# Substitutions in a nanobody against Asp f 15

The starting design was a nanobody (VHH) of 124 residues that had no well-defined position when modelled with its target, the allergen Asp f 15. All structures and binding effects described here were computed rather than measured, and experiments might show something different.

Target sequence: MLSSLLTILTLSSSTLSMPLASPQAAASQTISVSYDERYDQGTSSLTTVSCSDGTNGLITQGYSNFESLPNFPLIGGAPTVEDWNSPNCGKCYQLHYQNGKVNKTINVLAVDSAVGSFNLGLQALNQLTGGNAQQLGRVDATYTEVEASECGI

Starting nanobody: QVQLQESGGGLVQAGGSLRLSCAASEHIFSNYNMGWFRQAPGKEREFVAAISKSGSYTYYADSVKGRFTISRDNAKRTQYLQMSSLKPEDTAVYYCAAFRDGRFSIETSGYDYWGQGTQVTVSS

Computed backbone of the complex, before any changes:
């Protein structure tokens, strides 16, 4: 419960505040999203990405290649994975893209680092953009972290 | 051409401490994660510790966990291995090494660059 200030908001009218209890009420962040077809290659080893070994790596958790990941092909580099063995390896991010009539949301598993952006496979960016990944090349989207189980981890 | 250079090895009594240093070229230091391996006479080179290129994330072999600390100083382009509570079984040549993301930190085949090694001898 709340502060006295909130109580003073005895807003009457049952206003409508959106339900703020959702754990996903954390602020979304705007980010650039690009693609790299290497993430579409299911036989590629996790030894080729930042989230390889170490305490937080995905090989350490029992995965071997991209297609062994439950969320493949919705995987890629995330801006929150700063380098090897980041505690943000294996986190699940919900991306939302809207531009005109395209309004899509996907969940992506972080397997690699990406400086200042997300870098997904072509399949993933096509799902986010309604099939327009190659034409667009790079888009702006918003993202937020969601439970790892939303990416099958 | 030498791109990684260890220093700080020597003779120390059991229970003592020693700090190893590894100076690296700017290219290696800026683009690579760093690690330490050691090799005792008659044994294979074994993993000791690794640190990510940002310096934020580390990983240790069980045999040194709690006794050794890896760190890095970006301004000096140097990584360090602080060794404490040293035991005779820590006696070895210690090697500084560098690996890129996407390689195994615990295996020698994951490392692209190696130093020449520095001897650490722990007397009982």
């Amino acid at each position: 419960m709340l502060s006295s200030l909130l109580t003073i908001l005895t807003l009457s009218s049952s206003t409508l505040s959106m339900p703020l209890a959702s754990p996903q009420a954390a602020a979304s962040q705007t980010i650039s999203v690009s693609y790299d077809e290497r993430y579409d290659q299911g036989t590629s080893s996790l030894t080729t990405v930042s989230c390889s070994d170490g305490t937080n790596g995905l090989i350490t958790q029992g995965y071997s290649n991209f297609e062994s990941l439950p969320n493949f092909p919705l995987i890629g580099g995330a801006p929150t994975v700063e380098d090897w063995n980041s505690p943000n390896c294996g986190k699940c991010y919900q991306l939302h893209y809207q531009n005109g009539k395209v309004n899509k949301t996907i969940n992506v598993l972080a397997v690699d680092s990406a400086v200042g952006s997300f870098n997904l496979g072509l399949q993933a960016l096509n799902q986010l953009t309604g099939g327009n990944a190659q034409q667009l090349g790079r888009v702006d989207a918003t993202y937020t972290e969601v439970e790892a189980s939303e990416c099958g981890i | 051409q030498v791109q990684l250079q260890e220093s700080g090895g020597g003779l120390v009594q059991a229970g003592g401490s020693l700090r190893l240093s590894c100076a690296a070229s700017e290219h290696i230091f800026s683009n690579y994660n760093m690690g330490w391996f050691r090799q005792a006479p008659g044994k294979e080179r074994e993993f000791v510790a690794a640190i990510s290129k940002s310096g934020s994330y580390t990983y240790y072999a069980d045999s040194v966990k709690g006794r050794f600390t890896i760190s890095r100083d970006n301004a000096k382009r140097t990584q360090y291995l602080q060794m404490s509570s040293l035991k005779p079984e820590d006696t070895a040549v210690y090697y500084c090494a560098a690996f890129r993301d996407g390689r195994f930190s615990i295996e020698t085949s994951g490392y692209d660059y190696w130093g020449q090694g520095t001897q650490v001898t722990v007397s009982s």

Each candidate was made from, and compared with, the parent sequence, meaning the best design up to that point. Residues are numbered sequentially along each chain, not by an antibody scheme, and belong to the nanobody unless marked as the target's.

## Candidate 1: K53G

K53 in CDR2, which had no contacts that could be assigned, was replaced by glycine. The substitution was predicted to destabilize the complex and was dropped. The nanobody still lacked a reliable placement, so no contact explained the cost of removing this long, positive side chain.

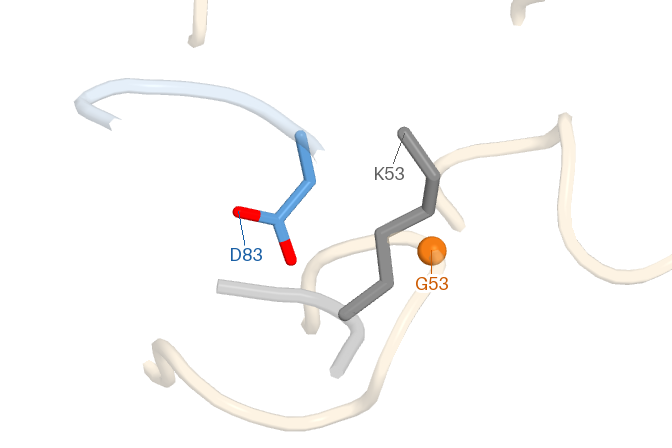
K53G is shown with target D83, with the old side chain in gray, the new residue in orange and the target in blue. Here and below, any dashes link polar atoms that lie close in one sampled model; the text follows the consensus of the predictions, so the two can differ.

## Candidate 2: S56K+T58D

Two small hydroxyl-bearing residues of CDR2, neither with a known partner, became lysine and aspartate. Together they were predicted to stabilize the complex greatly, and this candidate became the parent sequence.

The nanobody now took up a defined position. K56 formed a salt bridge with target E82, and the backbone of D58 hydrogen-bonded to target N85. Pairing a positive charge with this acidic target loop may have helped to anchor CDR2, although neither substitution was tested alone.

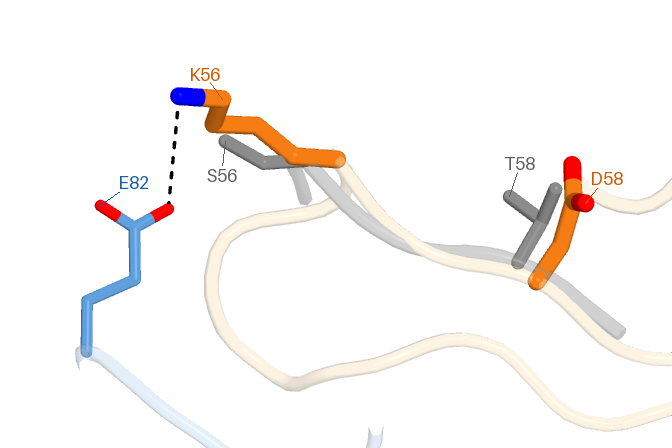
S56K+T58D is shown with target E82.

## Candidate 3: N33R

In CDR1, N33 only grazed target W84. Replacing it with arginine was predicted to destabilize the complex, so the parent sequence stayed.

R33 packed against target W84, and nanobody S52 and K53 gained contacts with target D83. However, F99 lost its packing against target W84, and R103 lost its backbone hydrogen bond to target S52. The longer side chain probably gained its contact by displacing part of CDR3.

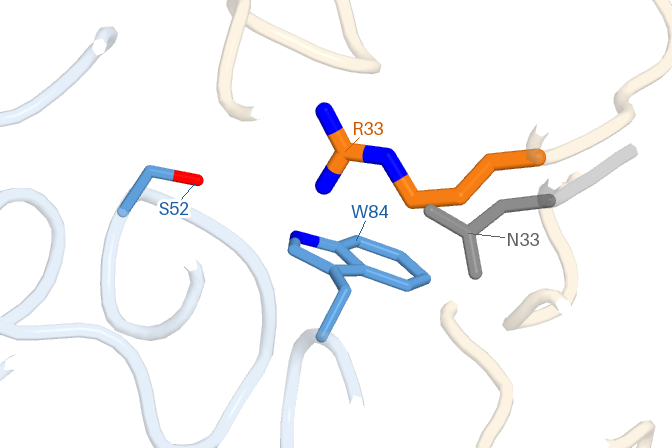
N33R is shown with target S52 and W84.

## Candidate 4: N33Q+S54Y

N33, at the fringe of target W84, became glutamine, while S54 in CDR2 became tyrosine. The serine had hydrogen-bonded to target D83 through both backbone and side chain. A large destabilization was predicted, and the pair was discarded.

The nanobody could no longer be placed reliably. A bulky tyrosine would struggle to reproduce serine's close bonding to a carboxylate, but the longer residue at position 33 may also have contributed.

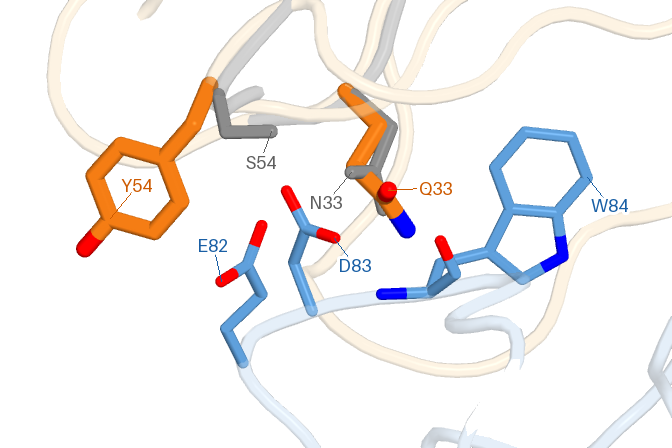
N33Q+S54Y is laid onto the parent's pose, with target E82, D83 and W84.

## Candidate 5: Y59T+S105T

Threonine replaced both Y59 in CDR2 and S105 in CDR3. Y59 had rested against target G54, T55 and W84, while S105 had hydrogen-bonded to target D53 and touched target W84. The combination was predicted to destabilize the complex and was not kept.

T59 still touched target G54 and W84 and now hydrogen-bonded to target T55. T105 preserved the serine's contacts and added packing against target D53. Losing the broad aromatic surface was a plausible cost, though the two effects could not be separated.

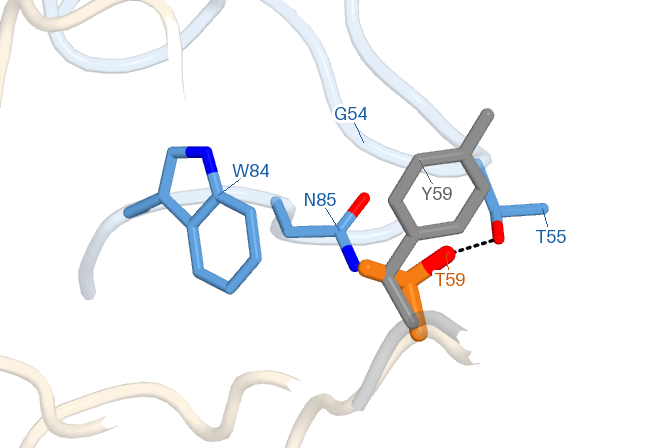
Y59T is shown with target G54, T55, W84 and N85.

## Candidate 6: A50L

A50 in CDR2 lay against target W84 and was enlarged to leucine. This was predicted to destabilize the complex severely, and alanine was retained.

No dependable binding arrangement remained. A larger hydrophobic group can help where there is a cavity to fill, but alanine's methyl group may already have taken up the room beside the tryptophan.

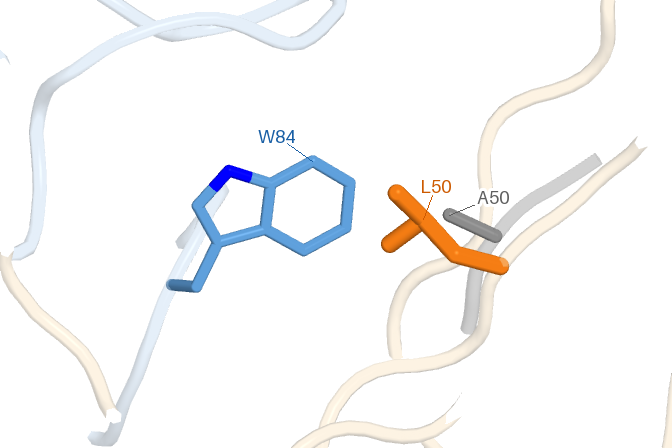
A50L is shown with target W84.

## Candidate 7: S105E

Glutamate took the place of S105, the hydrogen-bond partner of target D53 and a neighbour of target W84. The prediction was a strongly destabilized complex, leaving the parent sequence unchanged.

E105 made only glancing contact with target D53, and the backbone bond from R103 to target S52 disappeared. Serine can donate a hydrogen bond to aspartate, whereas charged glutamate cannot, and its extra length and like charge probably pushed the loops apart.

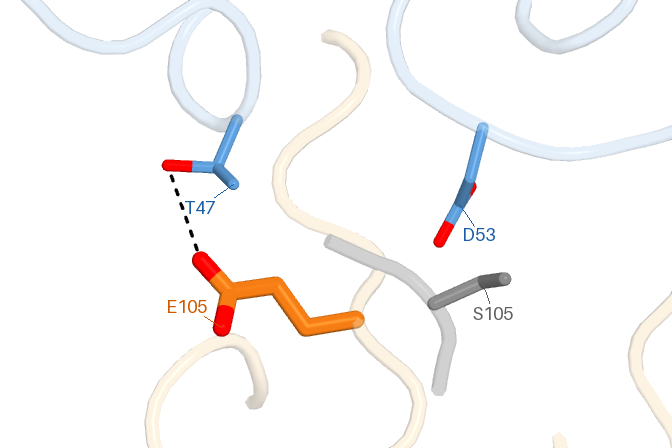
S105E is shown with target T47 and D53, with the parent nanobody laid onto the new pose.

## Candidate 8: Y59T+S105W

Y59, which covered target G54, T55 and W84, again became threonine, while S105, bonded to target D53, became tryptophan. This pair was predicted to destabilize the complex greatly and was set aside.

The nanobody had no settled position. Because candidate 5 differed only in having threonine at position 105, the additional damage pointed to the tryptophan. Its ring system was probably too large for the space beside target D53 and W84.

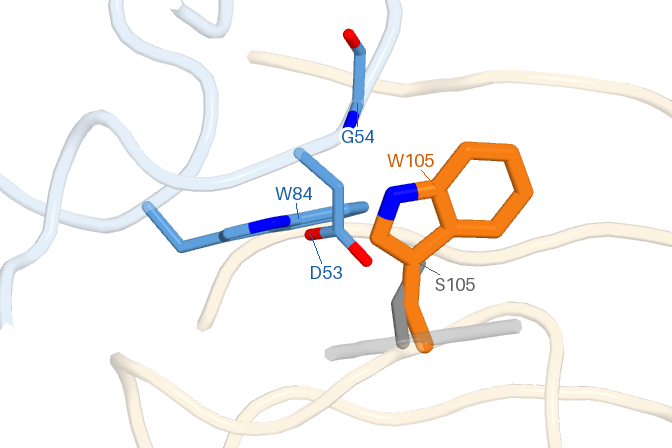
S105W is shown with target D53, G54 and W84.

## Candidate 9: Y57F

Y57 in CDR2 hydrogen-bonded to target E82 and lay along target E82, D83, N85, S86 and P87. Changing it to phenylalanine, which removed only the hydroxyl, was predicted to destabilize the complex. Tyrosine stayed.

F57 kept most of the packing but lost both the bond and the ring contact to target E82. New packing of K56 against that glutamate apparently did not compensate, suggesting that the hydroxyl made a contribution of its own.

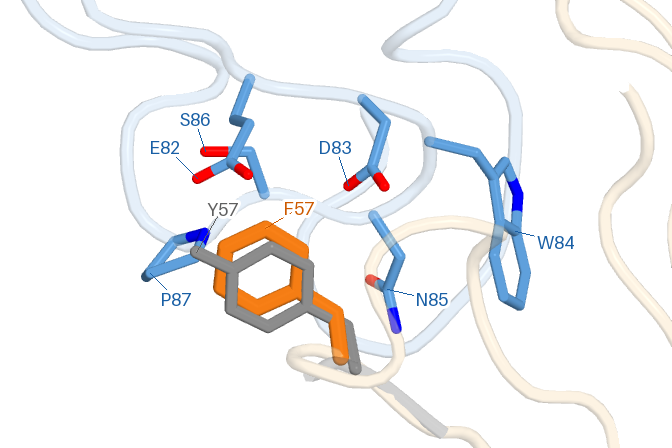
Y57F is shown with the target loop from E82 to P87.

## Candidate 10: G102Q

G102 in CDR3, whose backbone hydrogen-bonded to the backbone of target V49, was changed to glutamine. A large stabilization of the complex was predicted, and G102Q joined S56K+T58D in the parent sequence.

Q102 packed against target V49 and D112 and hydrogen-bonded to that aspartate, while the original backbone bond was lost. The gain likely came from reaching surface that glycine could not cover, with an amide well suited to donating a hydrogen bond to a carboxylate.

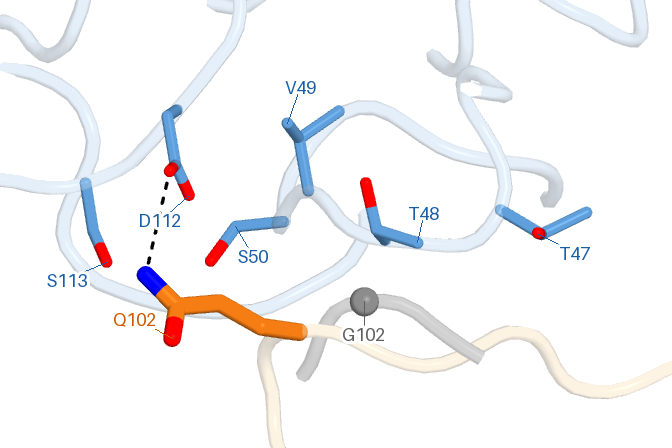
G102Q is shown with target T47, T48, V49, S50, D112 and S113.

## Candidate 11: Y59R

Arginine was substituted for Y59, whose ring sat against target G54, T55 and W84. Relative to the new parent sequence, this was predicted to destabilize the complex sharply, and it was rejected.

R59 formed a salt bridge with target D53 and packed against target D53, G54 and W84, but no longer touched target T55. The new charge pair may not have repaid the loss of the ring and the cost of stripping water from arginine. It may also have competed with S105 for the same aspartate.

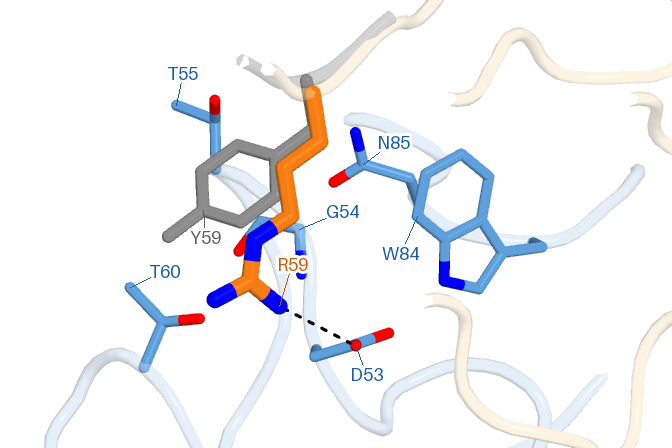
Y59R is shown with target D53, G54, T55, T60, W84 and N85.

## Candidate 12: K56L+F99E

K56, salt-bridged to target E82, became leucine, and F99 in CDR3, packed against target W84, became glutamate. The complex was predicted to be heavily destabilized, so neither substitution was carried forward.

No trustworthy placement emerged. Leucine could not form the salt bridge, and glutamate put a negative charge where an aromatic ring had met the tryptophan. Either change, or both, could have been responsible.

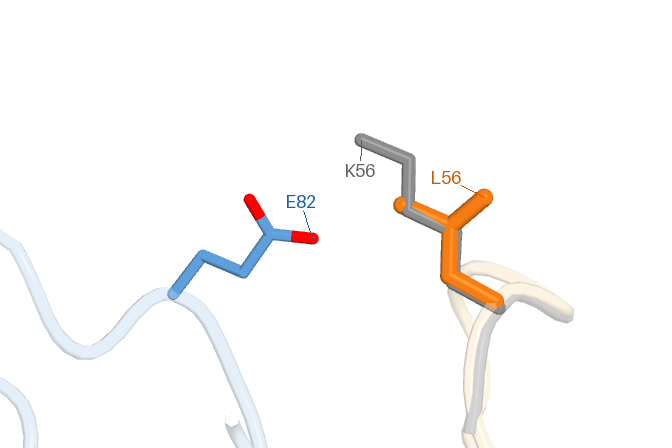
K56L is shown with target E82, with the variant laid onto the parent's pose.

## Candidate 13: Y57F+R103K

Y57, hydrogen-bonded to target E82, became phenylalanine, while R103 in CDR3, bonded through its backbone to target S52, became lysine. These substitutions were predicted to destabilize the complex and were not adopted.

F57 maintained the packing but lacked the hydrogen bond, and K103 preserved the backbone bond. Nearby, Q102 exchanged packing against target D112 for contact with target T48 and hydrogen bonds to target S50 and S113. The missing hydroxyl was a likely cause, given candidate 9, while the role of R103K remained unresolved.

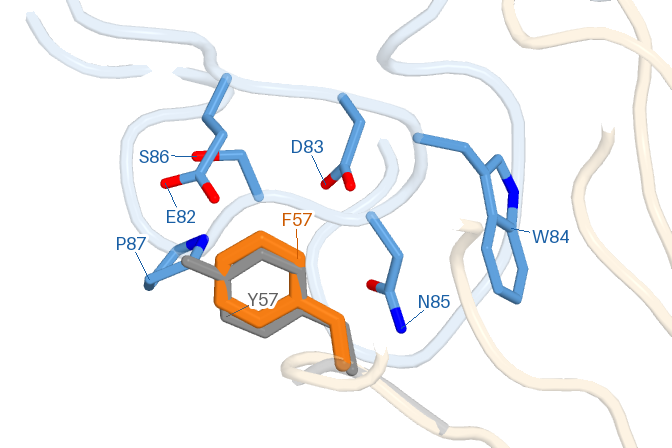
Y57F is shown with target E82, D83, W84, N85, S86 and P87.

## Candidate 14: K53R

K53, which in this parent sequence leaned on target D83, was exchanged for arginine. The predicted stability of the complex was essentially unchanged, and lysine was kept.

R53 hydrogen-bonded to the backbone of target E82 in place of the earlier packing. Considered alongside K53G, this suggested that either long, positive side chain suited the acidic loop, although glycine had been tested only in the starting design.

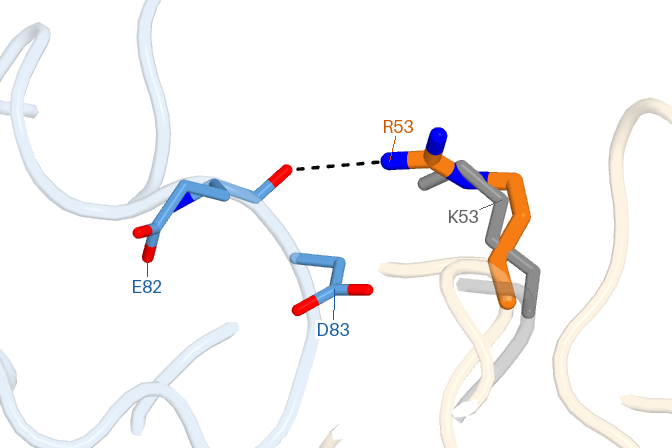
K53R is shown with target E82 and D83.

## Candidate 15: N33K

N33, by now packed against target W84, was replaced with lysine. This was predicted to destabilize the complex greatly, so asparagine remained.

K33 still touched target W84. Nanobody S52 and K53 gained contacts with target D83, as did F104 with target D53. Yet F99 parted from target W84 and R103 lost its bond to target S52, just as with N33R. The repeated pattern suggested that a long, positive residue here disturbed the seating of CDR3.

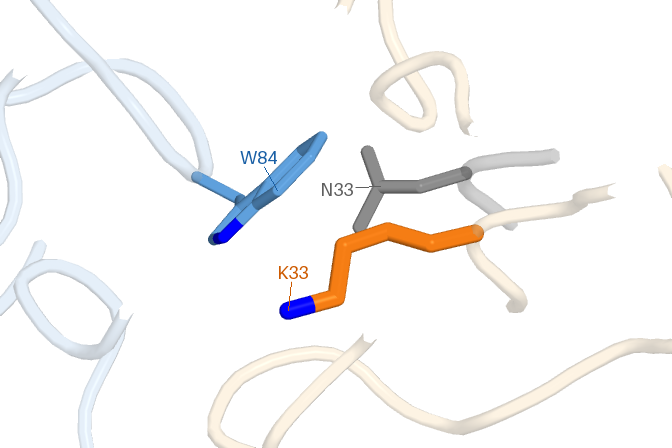
N33K is shown with target W84.

## Candidate 16: F104L

F104 in CDR3 rested on target T47 and was changed to leucine. Destabilization of the complex was predicted, and the parent sequence was retained.

L104 touched target T47 and D53, and Q102 gained packing against target T48. These contacts did not explain the result, though the flat ring may have fitted better than a branched side chain.

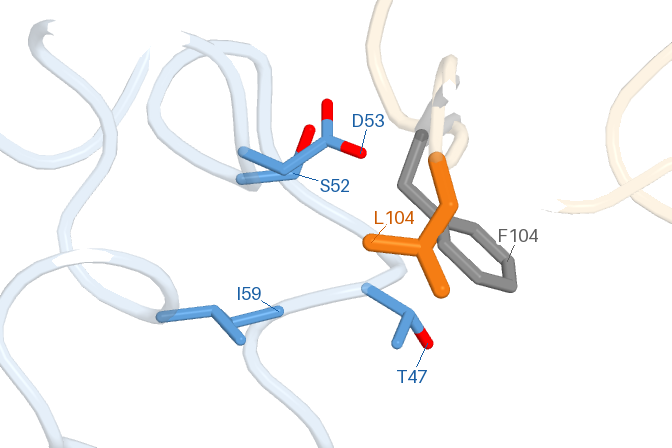
F104L is shown with target T47, S52, D53 and I59.

## Candidate 17: Y59S

Y59, in contact with target G54, T55 and W84, was shortened to serine. The substitution was predicted to destabilize the complex and was left out.

S59 still reached target G54 and W84 but not target T55. Every candidate that replaced this tyrosine had fared worse, consistent with its broad ring spanning the two target loops better than small polar or long charged side chains.

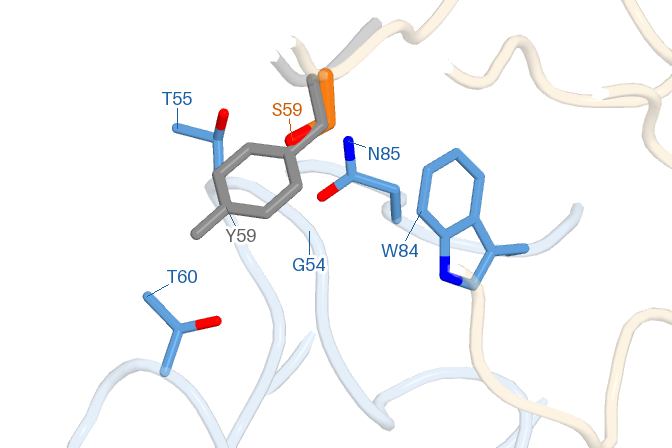
Y59S is shown with target G54, T55, T60, W84 and N85.

## The final design: S56K+T58D+G102Q

The best design was candidate 10. Its substitutions were together predicted to stabilize the complex greatly relative to the start, and its interface was modelled with confidence.

Final nanobody: QVQLQESGGGLVQAGGSLRLSCAASEHIFSNYNMGWFRQAPGKEREFVAAISKSGKYDYYADSVKGRFTISRDNAKRTQYLQMSSLKPEDTAVYYCAAFRDQRFSIETSGYDYWGQGTQVTVSS

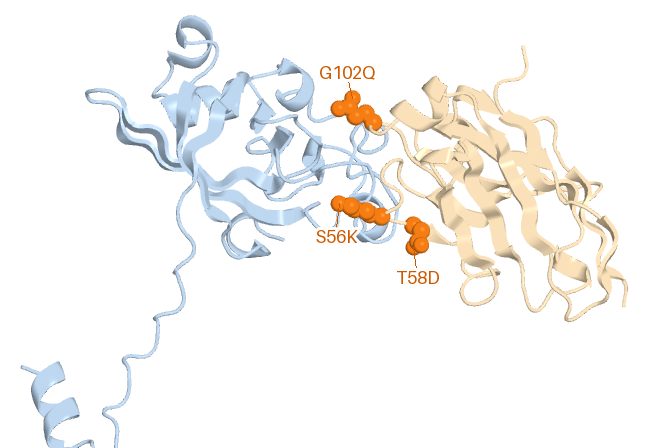
The whole final complex is shown with the target in pale blue, the nanobody in pale orange and the side chains of S56K+T58D+G102Q as orange spheres.

## What this target wants from a binder

The predictions favored a binder that surrounded target W84 and offered hydrogen-bond donors to the acidic loops around it. The tryptophan was met by aromatic Y59 and F99 and by compact N33, A50 and S105.

Along target E82 to P87, the favored CDR2 had lysine at 56 for a salt bridge, tyrosine at 57 for both packing and hydrogen bonding, and lysine or arginine at 53. Nanobody S52 and S54 bonded to target D83, while D58, introduced together with K56, bonded through its backbone to target N85.

In CDR3, the predictions favored glutamine at 102 to reach target V49 and D112, phenylalanine at 104 against target T47, and serine at 105 to bond with target D53. The backbones of R103 and I106 held target S52 and D53, respectively.

The changes to avoid, by these predictions, were added bulk at 50 or 105, a negative charge at 105, long positive side chains at 33, and loss of the ring at 59 or 104 or the hydroxyl at 57. New contacts, even a salt bridge, often failed to improve predicted binding when they came at the expense of existing ones.